# Tuning a nanobody against a DUF3757 protein

The starting design is a nanobody modelled against a DUF3757 domain-containing protein from Enterobacteriaceae, where it lies along a strand and reaches over a neighbouring helix. Every structure and every verdict on binding here comes from computation, not from experiment.

Target sequence: MWWSKTLILGSLAWLFSSSVFAGKVSCPPVLKEGNKTHRMNLVDVFVGPPEERASLLPDTDEKMVWTLKDSQDYAKKHNTSVFLVCQYKGTHKTATVKVPTTAQKCSAWYGDSKEELYASCE

Starting nanobody: EVQLVESGGGLVQPGGSLTLSCAASGSIDGINLMAWYRQAPGKKRELVAGIFISGSKVYADSVKGRFTISRDNAKNSVYLQMNSLRAEDTAVYYCAVEYYNGDPPVHWGQGTLVTVSS

Here is the predicted structure of the unmutated complex.
């Protein structure tokens, strides 16, 4: 009958730890277009739809870090979101990533070389 | 009721500079964002720059690097320094304030005209 198949529910509380990880999103560091690959070379944080192009400045000129507290409050009030927009060398294609309402910061950084740009929000 | 007093508009040559000012008075508690919008003839009103209560700043891509927004908390005033002005910057510029819990959420100034003409 129905009672035996789905009910060992409480023991799955470990799956709720995903809410602890909620809010992290990233730019794809590489975009594939046909048989070509393109590395990310620029990132913007937009408050509201990317077509409106309202760009949030980094907290300082020295670091690619964006504190999102006020932008998230603004986005909630205007029934919109914060967006991470990723641009790639050698193509017009972009990746647009909707930033979860729980994310409080975006960051961008270089890997082992200046050709390896990464970005995420959490 | 909030009162917004704008100033600083005028006629300027391309490459020139202007500073717009907006002083807010009255019901200023709960303001989250002070911003400048602009509207050119035949175009929609667009965000130019904004400064949040935290100090975080937003700019339209078309003005990034040329315009700077700042705020004086003691005077409840916001300023827009406009450098390297171009003909396409010609518009009526509006001060706006947004409240955390306002209805309507946005309150507008009367507008100040900026004309960039050679």
């Amino acid at each position: 009958m129905w009672w035996s198949k789905t009910l060992i529910l409480g023991s799955l509380a470990w799956l709720f730890s995903s809410s602890v990880f909620a809010g992290k999103v990233s730019c794809p560091p590489v975009l594939k277009e046909g048989n070509k690959t393109h590395r990310m070379n620029l990132v913007d944080v937009f408050v509201g739809p990317p077509e409106e192009r309202a760009s949030l400045l980094p907290d300082t000129d020295e670091k690619m870090v964006w504190t999102l507290k006020d932008s998230q409050d603004y986005a909630k009030k205007h029934n919109t979101s914060v967006f991470l927009v990723c641009q790639y060398k050698g193509t017009h294609k972009t990746a647009t990533v909707k930033v979860p309402t729980t994310a409080q910061k975006c960051s961008a950084w270089y890997g082992d070389s200046k050709e390896e740009l990464y970005a995420s929000c959490e | 009721e909030v009162q917004l007093v704008e100033s600083g508009g005028g006629l300027v040559q391309p490459g020139g500079s202007l500073t717009l000012s907006c002083a807010a008075s009255g019901s200023i508690d709960g303001i989250n964002l002070m911003a400048w919008y602009r509207q050119a003839p035949g175009k929609k009103r667009e965000l130019v720059a904004g400064i949040f209560i935290s100090g975080s700043k937003v700019y339209a891509d078309s003005v990034k690097g040329r315009f700077t927004i700042s705020r004086d908390n003691a005077k409840n005033s916001v300023y827009l320094q406009m450098n390297s002005l171009r003909a396409e910057d010609t518009a009526v510029y509006y001060c706006a304030v947004e409240y955390y819990n306002g209805d309507p959420p946005v309150h507008w100034g009367q507008g100040t005209l900026v004309t960039v003409s050679s």

Residues are numbered sequentially along each chain, without an antibody numbering scheme.

In the binder's CDR2, K57 and Y59 pair backbone to backbone with target L57 and S55, while V58 rests on target A54, S55 and L56. Framework residues D61 and K64 form salt bridges with target R53 and D44, respectively. Over the helix, binder L33, F52 and E98 gather around target Y74, and CDR3 hydrogen-bonds to target K77 and H78.

Each variant is compared with the template, meaning the best design so far. All mutations are in the binder.

## S54->G

Problem: S54 in CDR2 hydrogen-bonds to target D70. What happens when glycine removes its side chain?

Solution: The variant is predicted to bind better and becomes the template. G54 bonds to target D70 through its backbone, so the hydroxyl appears dispensable. Glycine's flexibility may help the loop turn toward the carboxylate.

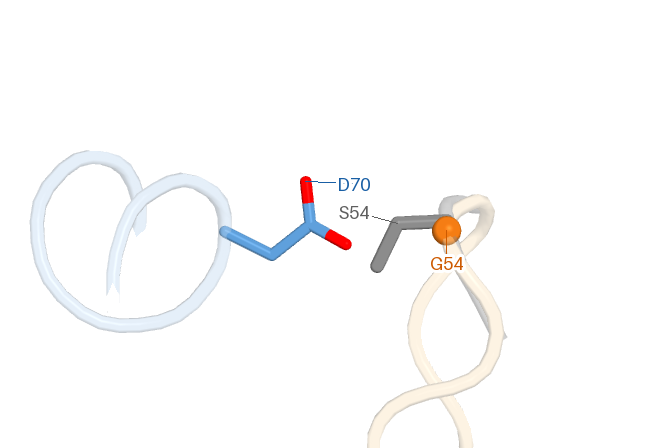
S54->G beside target D70, with the old side chain in gray, the new residue in orange and the target's residues in blue. Here and below, any dashes link polar atoms that lie close in one sampled model; only those that persist from model to model count as bonds in the text.

## V58->H

Problem: V58 in CDR2 sits against target A54 and S55. How does histidine, with its polar ring, fare there?

Solution: It ranks far lower, and the nanobody can no longer be placed reliably. The ring probably suits this site poorly, and it could disturb the backbone pairing on either side.

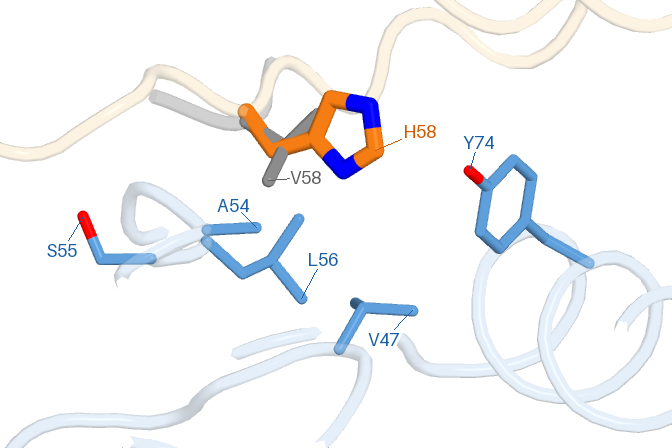
V58->H with target V47, A54, S55, L56 and Y74.

## E98->Q

Problem: E98 in CDR3 lies against target Y74 and H78 and hydrogen-bonds to the histidine. What does glutamine, similar in shape but neutral, do?

Solution: Predicted binding is far worse, and no dependable pose emerges. Since glutamine can still form hydrogen bonds, the likely loss is the negative charge near target K77 and H78.

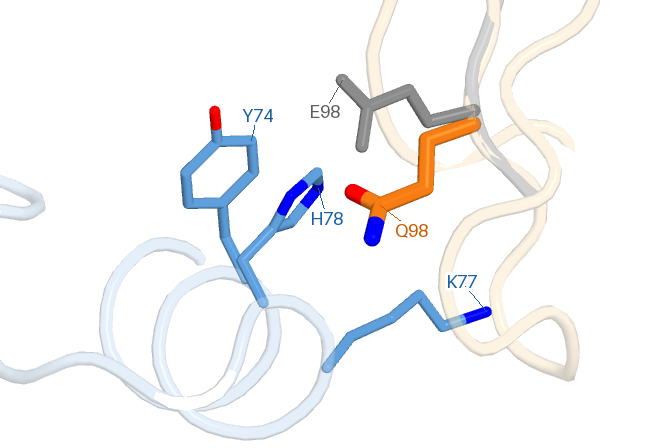
E98->Q, overlaid on the template's pose, with target Y74, K77 and H78.

## V58->Q

Problem: Glutamine is long and flexible, with a polar tip. Can it take over V58's contact with target A54 and S55?

Solution: This variant ranks far lower, with its position on the target uncertain. Flexibility does not seem to make up for losing a compact hydrophobic group.

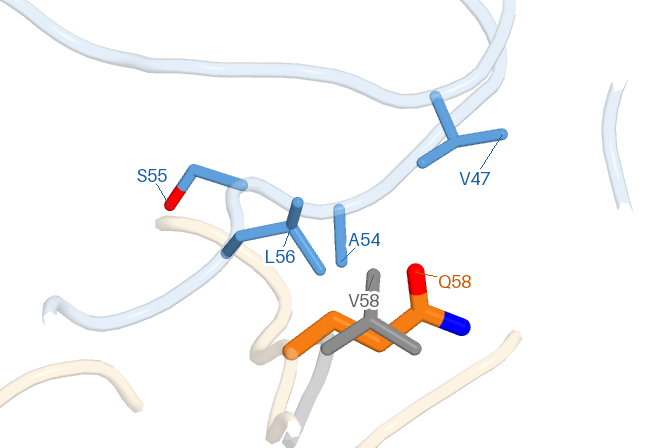
V58->Q with target V47, A54, S55 and L56.

## V58->I

Problem: Isoleucine is valine with an extra carbon. How does it compare where V58 meets target A54 and S55?

Solution: The two rank about level, so the template keeps valine. I58 touches target V47 and A54, suggesting that a slightly longer branched hydrocarbon fits but brings no net gain.

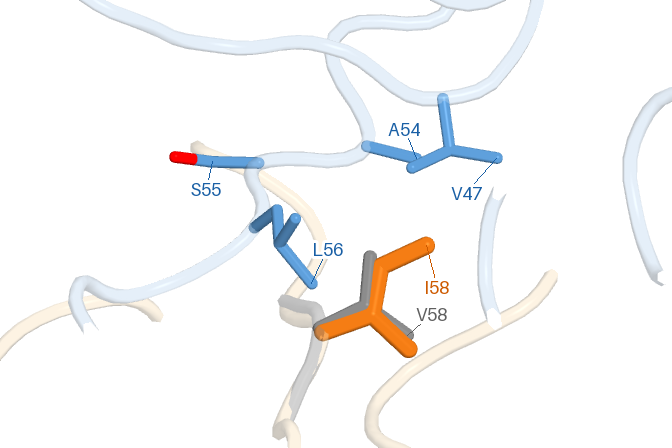
V58->I with target V47, A54, S55 and L56.

## G55->F

Problem: G55 in CDR2 only grazes target D70. What follows from putting phenylalanine there?

Solution: The variant is predicted to bind worse. F55 still hardly reaches target D70, but other contacts shift. Binder K57 stops packing against target L57, and binder V58 leaves target A54. Binder Y100 trades its backbone bond to target K77 for packing and a hydrogen bond with target D73. Replacing glycine may strain the loop and nudge the whole binder.

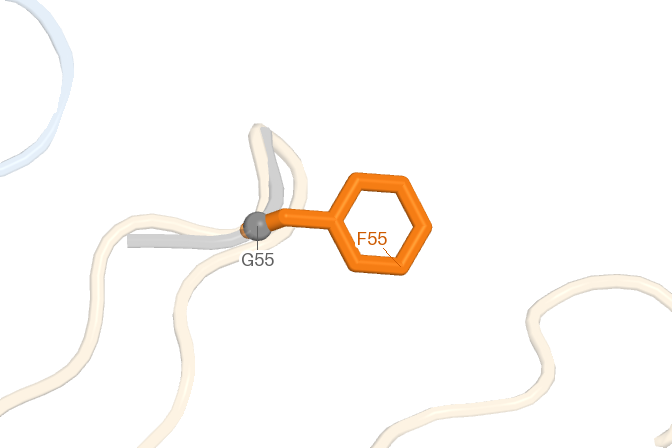
G55->F, with no target residue near enough to draw.

## P104->T

Problem: P104 in CDR3 has no lasting contact with the target. Does threonine make a difference?

Solution: It ranks higher, and the mutation is carried forward. The T104 backbone bonds to target K77, while that of binder Y100 lets go. Binder Y100 now hydrogen-bonds to target D70, binder N32 bonds to that aspartate's backbone, and binder F52 meets target S71. Removing proline's rigid ring plausibly lets CDR3 settle against the helix.

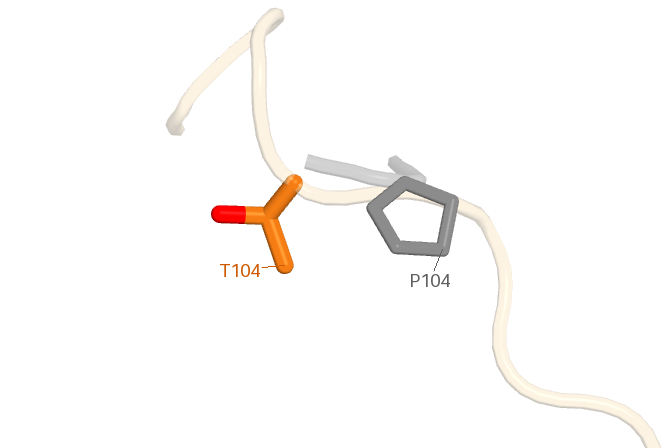
P104->T, with the old binder overlaid on the new pose and no target residue near enough to draw.

## K57->Y

Problem: K57 in CDR2 leans on target L57 and pairs with its backbone. How does tyrosine compare?

Solution: Predicted binding is essentially unchanged, and lysine stays. Y57 makes the same contacts, although binder N32 loses its bond to the backbone of target D70. This position seems to work mainly through its main chain.

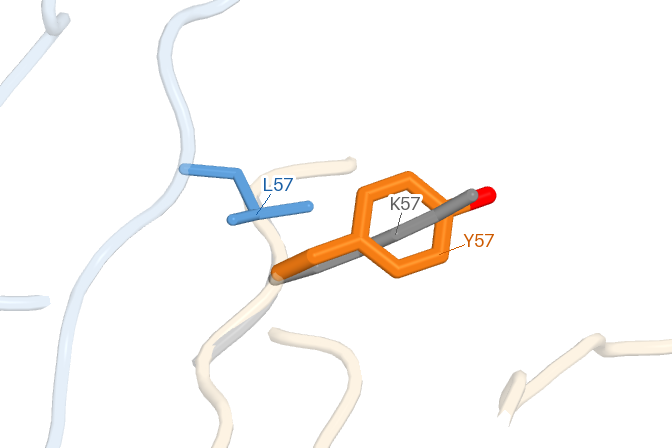
K57->Y beside target L57.

## V58->Y

Problem: Tyrosine offers a broad aromatic face. What happens when it replaces V58 against target A54 and S55?

Solution: The variant ranks far below the template and yields no trustworthy pose. The ring is probably too large for a spot where the two backbones run so close together.

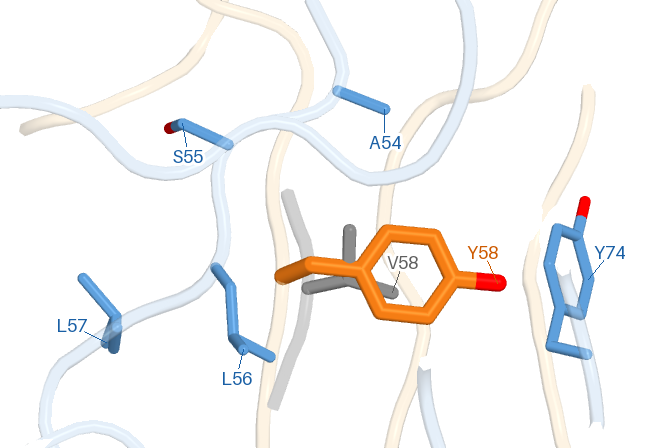
V58->Y with target A54, S55, L56, L57 and Y74.

## I53->S and G102->P

Problem: I53 in CDR2 just brushes target D70, and G102 in CDR3 skims target K77. What comes of changing them together, to serine and proline respectively?

Solution: The pair is predicted to bind better, and both mutations join the template. The new residues remain on the fringe of the interface, so contacts do not explain the gain. Serine may suit an exposed site and proline may steady CDR3, but neither can be credited alone.

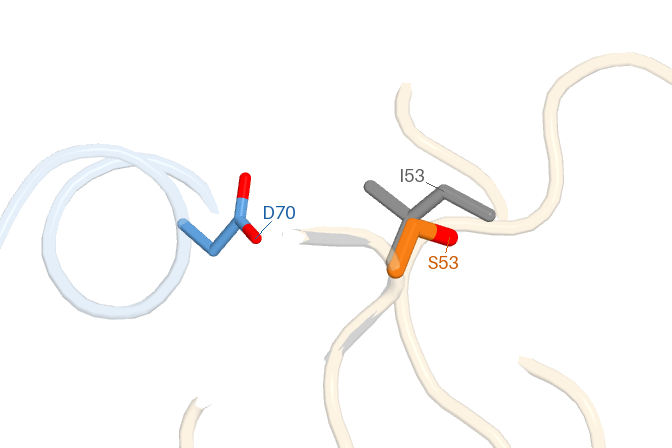
I53->S near target D70.

## V58->T

Problem: Threonine keeps valine's shape but swaps a methyl for a hydroxyl. How does that play out where V58 rests on target A54 and S55?

Solution: The variant is predicted to bind far worse. T58 hydrogen-bonds to the backbone of target S55 and touches target L56. Binder Y59 and D61 also gain bonds to target S55, while binder K64 stops packing against it. The added bonds apparently cannot repay the cost of putting a polar group into a hydrophobic contact.

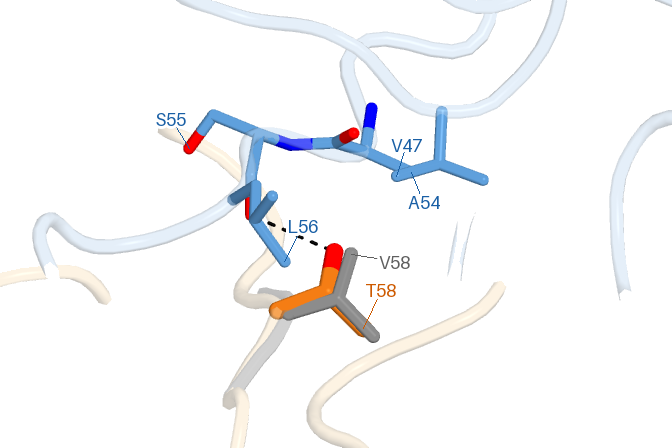
V58->T with target V47, A54, S55 and L56.

## G54->K

Problem: G54 in CDR2 bonds through its backbone to target D70. What does a positively charged lysine do beside that acid?

Solution: It ranks lower. K54 keeps the backbone bond and lies against target D70, but forms no salt bridge. With glycine ahead of both serine and lysine, this turn probably favors backbone freedom over side-chain contact.

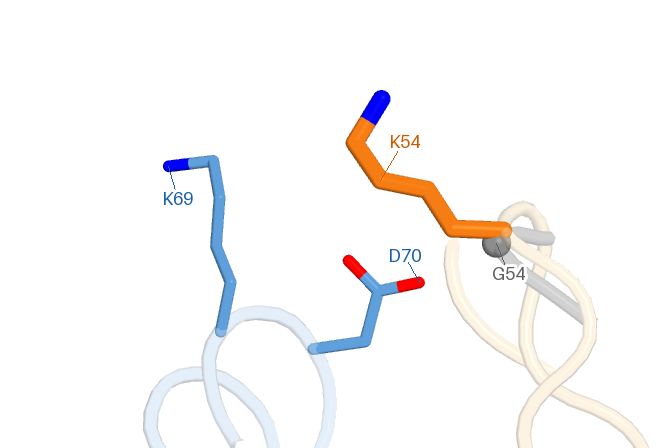
G54->K with target K69 and D70.

## N32->K

Problem: N32 in CDR1 makes only glancing contact with target D70, D73 and Y74. How does lysine fare here?

Solution: Predicted binding is much worse. K32 forms salt bridges with target D70 and D73, but also approaches the like charge of target K69. Binder F52 and V58 lose their packing against target S71 and S55, respectively, and binder G54 loses its bond to target D70. Repulsion and a displaced CDR2 likely outweigh the new attraction.

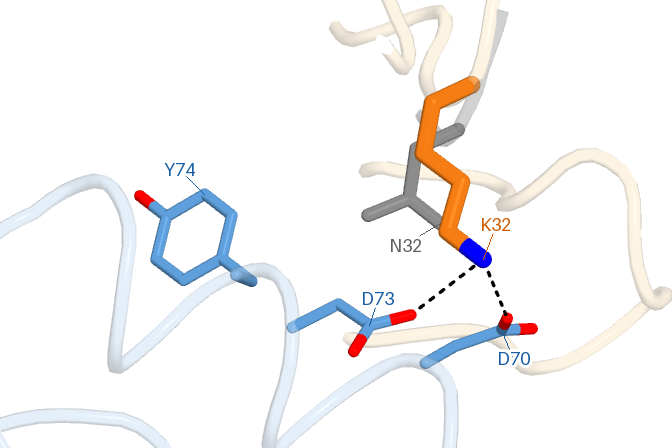
N32->K with target D70, D73 and Y74.

## E98->S

Problem: E98 in CDR3 contacts target Y74 and hydrogen-bonds to target H78. Can serine's small hydroxyl side chain fill that role?

Solution: The variant ranks far lower, and its placement is unreliable. Serine lacks both reach and charge, and the glutamine result suggests that losing the charge is damaging enough.

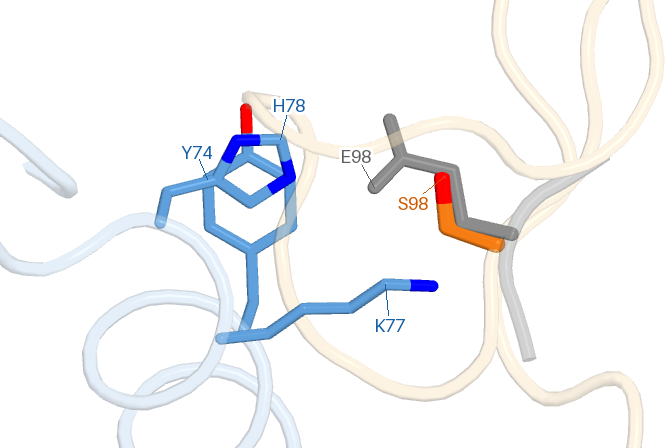
E98->S, overlaid on the template's pose, with target Y74, K77 and H78.

## E98->D

Problem: Aspartate carries the same charge on a shorter arm. What happens when it replaces E98 against target Y74 and H78?

Solution: This variant is predicted to bind better and takes over as the template. D98 keeps the bond to target H78 and now lies against target K77, forming a salt bridge. The backbone of binder N101 also bonds to that lysine, and binder Y100 settles on target D70, although binder K64 loses its salt bridge with target D44. The shorter side chain seems to place the charge where it can serve both target K77 and H78.

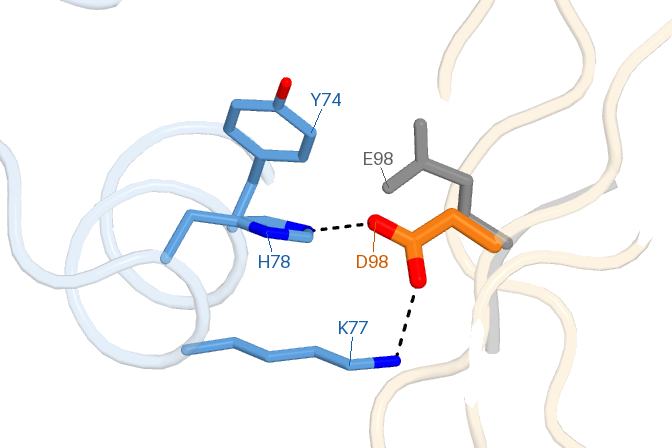
E98->D with target Y74, K77 and H78.

## D98->I

Problem: D98 has a salt bridge to target K77 and a hydrogen bond to target H78. How does hydrophobic isoleucine compare?

Solution: It ranks far lower, so aspartate stays. I98 rests against target Y74 and K77 but makes neither polar interaction, and binder V58 loses touch with target L56. Packing appears to be a poor substitute for an acid here.

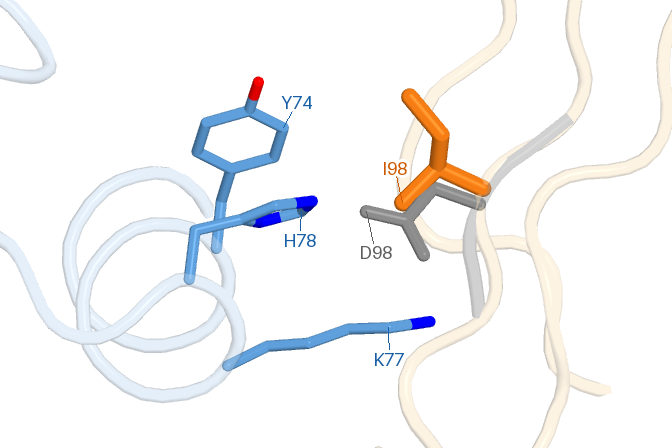
D98->I with target Y74, K77 and H78.

## The final design: I53->S, S54->G, E98->D, G102->P and P104->T

The best design overall combines these five mutations. It ranks far higher than the start, and its interface is predicted with confidence.

Final nanobody: EVQLVESGGGLVQPGGSLTLSCAASGSIDGINLMAWYRQAPGKKRELVAGIFSGGSKVYADSVKGRFTISRDNAKNSVYLQMNSLRAEDTAVYYCAVDYYNPDTPVHWGQGTLVTVSS

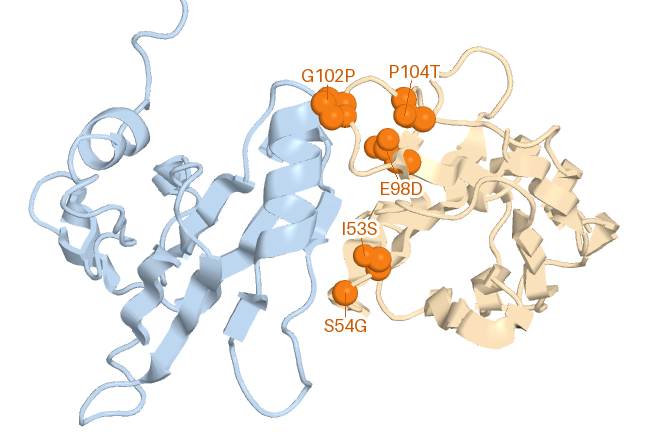
The whole final complex, with the target in pale blue, the binder in pale orange and the side chains that differ from the start as orange spheres.

## What this target wants from a binder

Along the target's strand, the predictions favor backbone pairing from binder positions 57 and 59, with a branched hydrocarbon, valine or isoleucine, between them at 58. Position 57 accepts lysine or tyrosine. Binder D61 extends this contact with a salt bridge to target R53, though no variant tests it.

At the helix, they favor an acid at binder position 98, preferably aspartate, facing target K77 and H78. The CDR3 backbone gathers around target K77, with threonine preferred to proline at binder position 104. Glycine is favored at binder positions 54 and 55, near target D70, while binder S53 and P102 are supported only as a pair. Binder L33 and F52, also untested, give target Y74 hydrophobic cover.

The predictions argue against polar or aromatic side chains at binder position 58, neutral ones at 98, bulk in the CDR2 turn and lysine at 32. An extra hydrogen bond or salt bridge does not by itself raise a design's rank, so each is best judged alongside the contacts it displaces.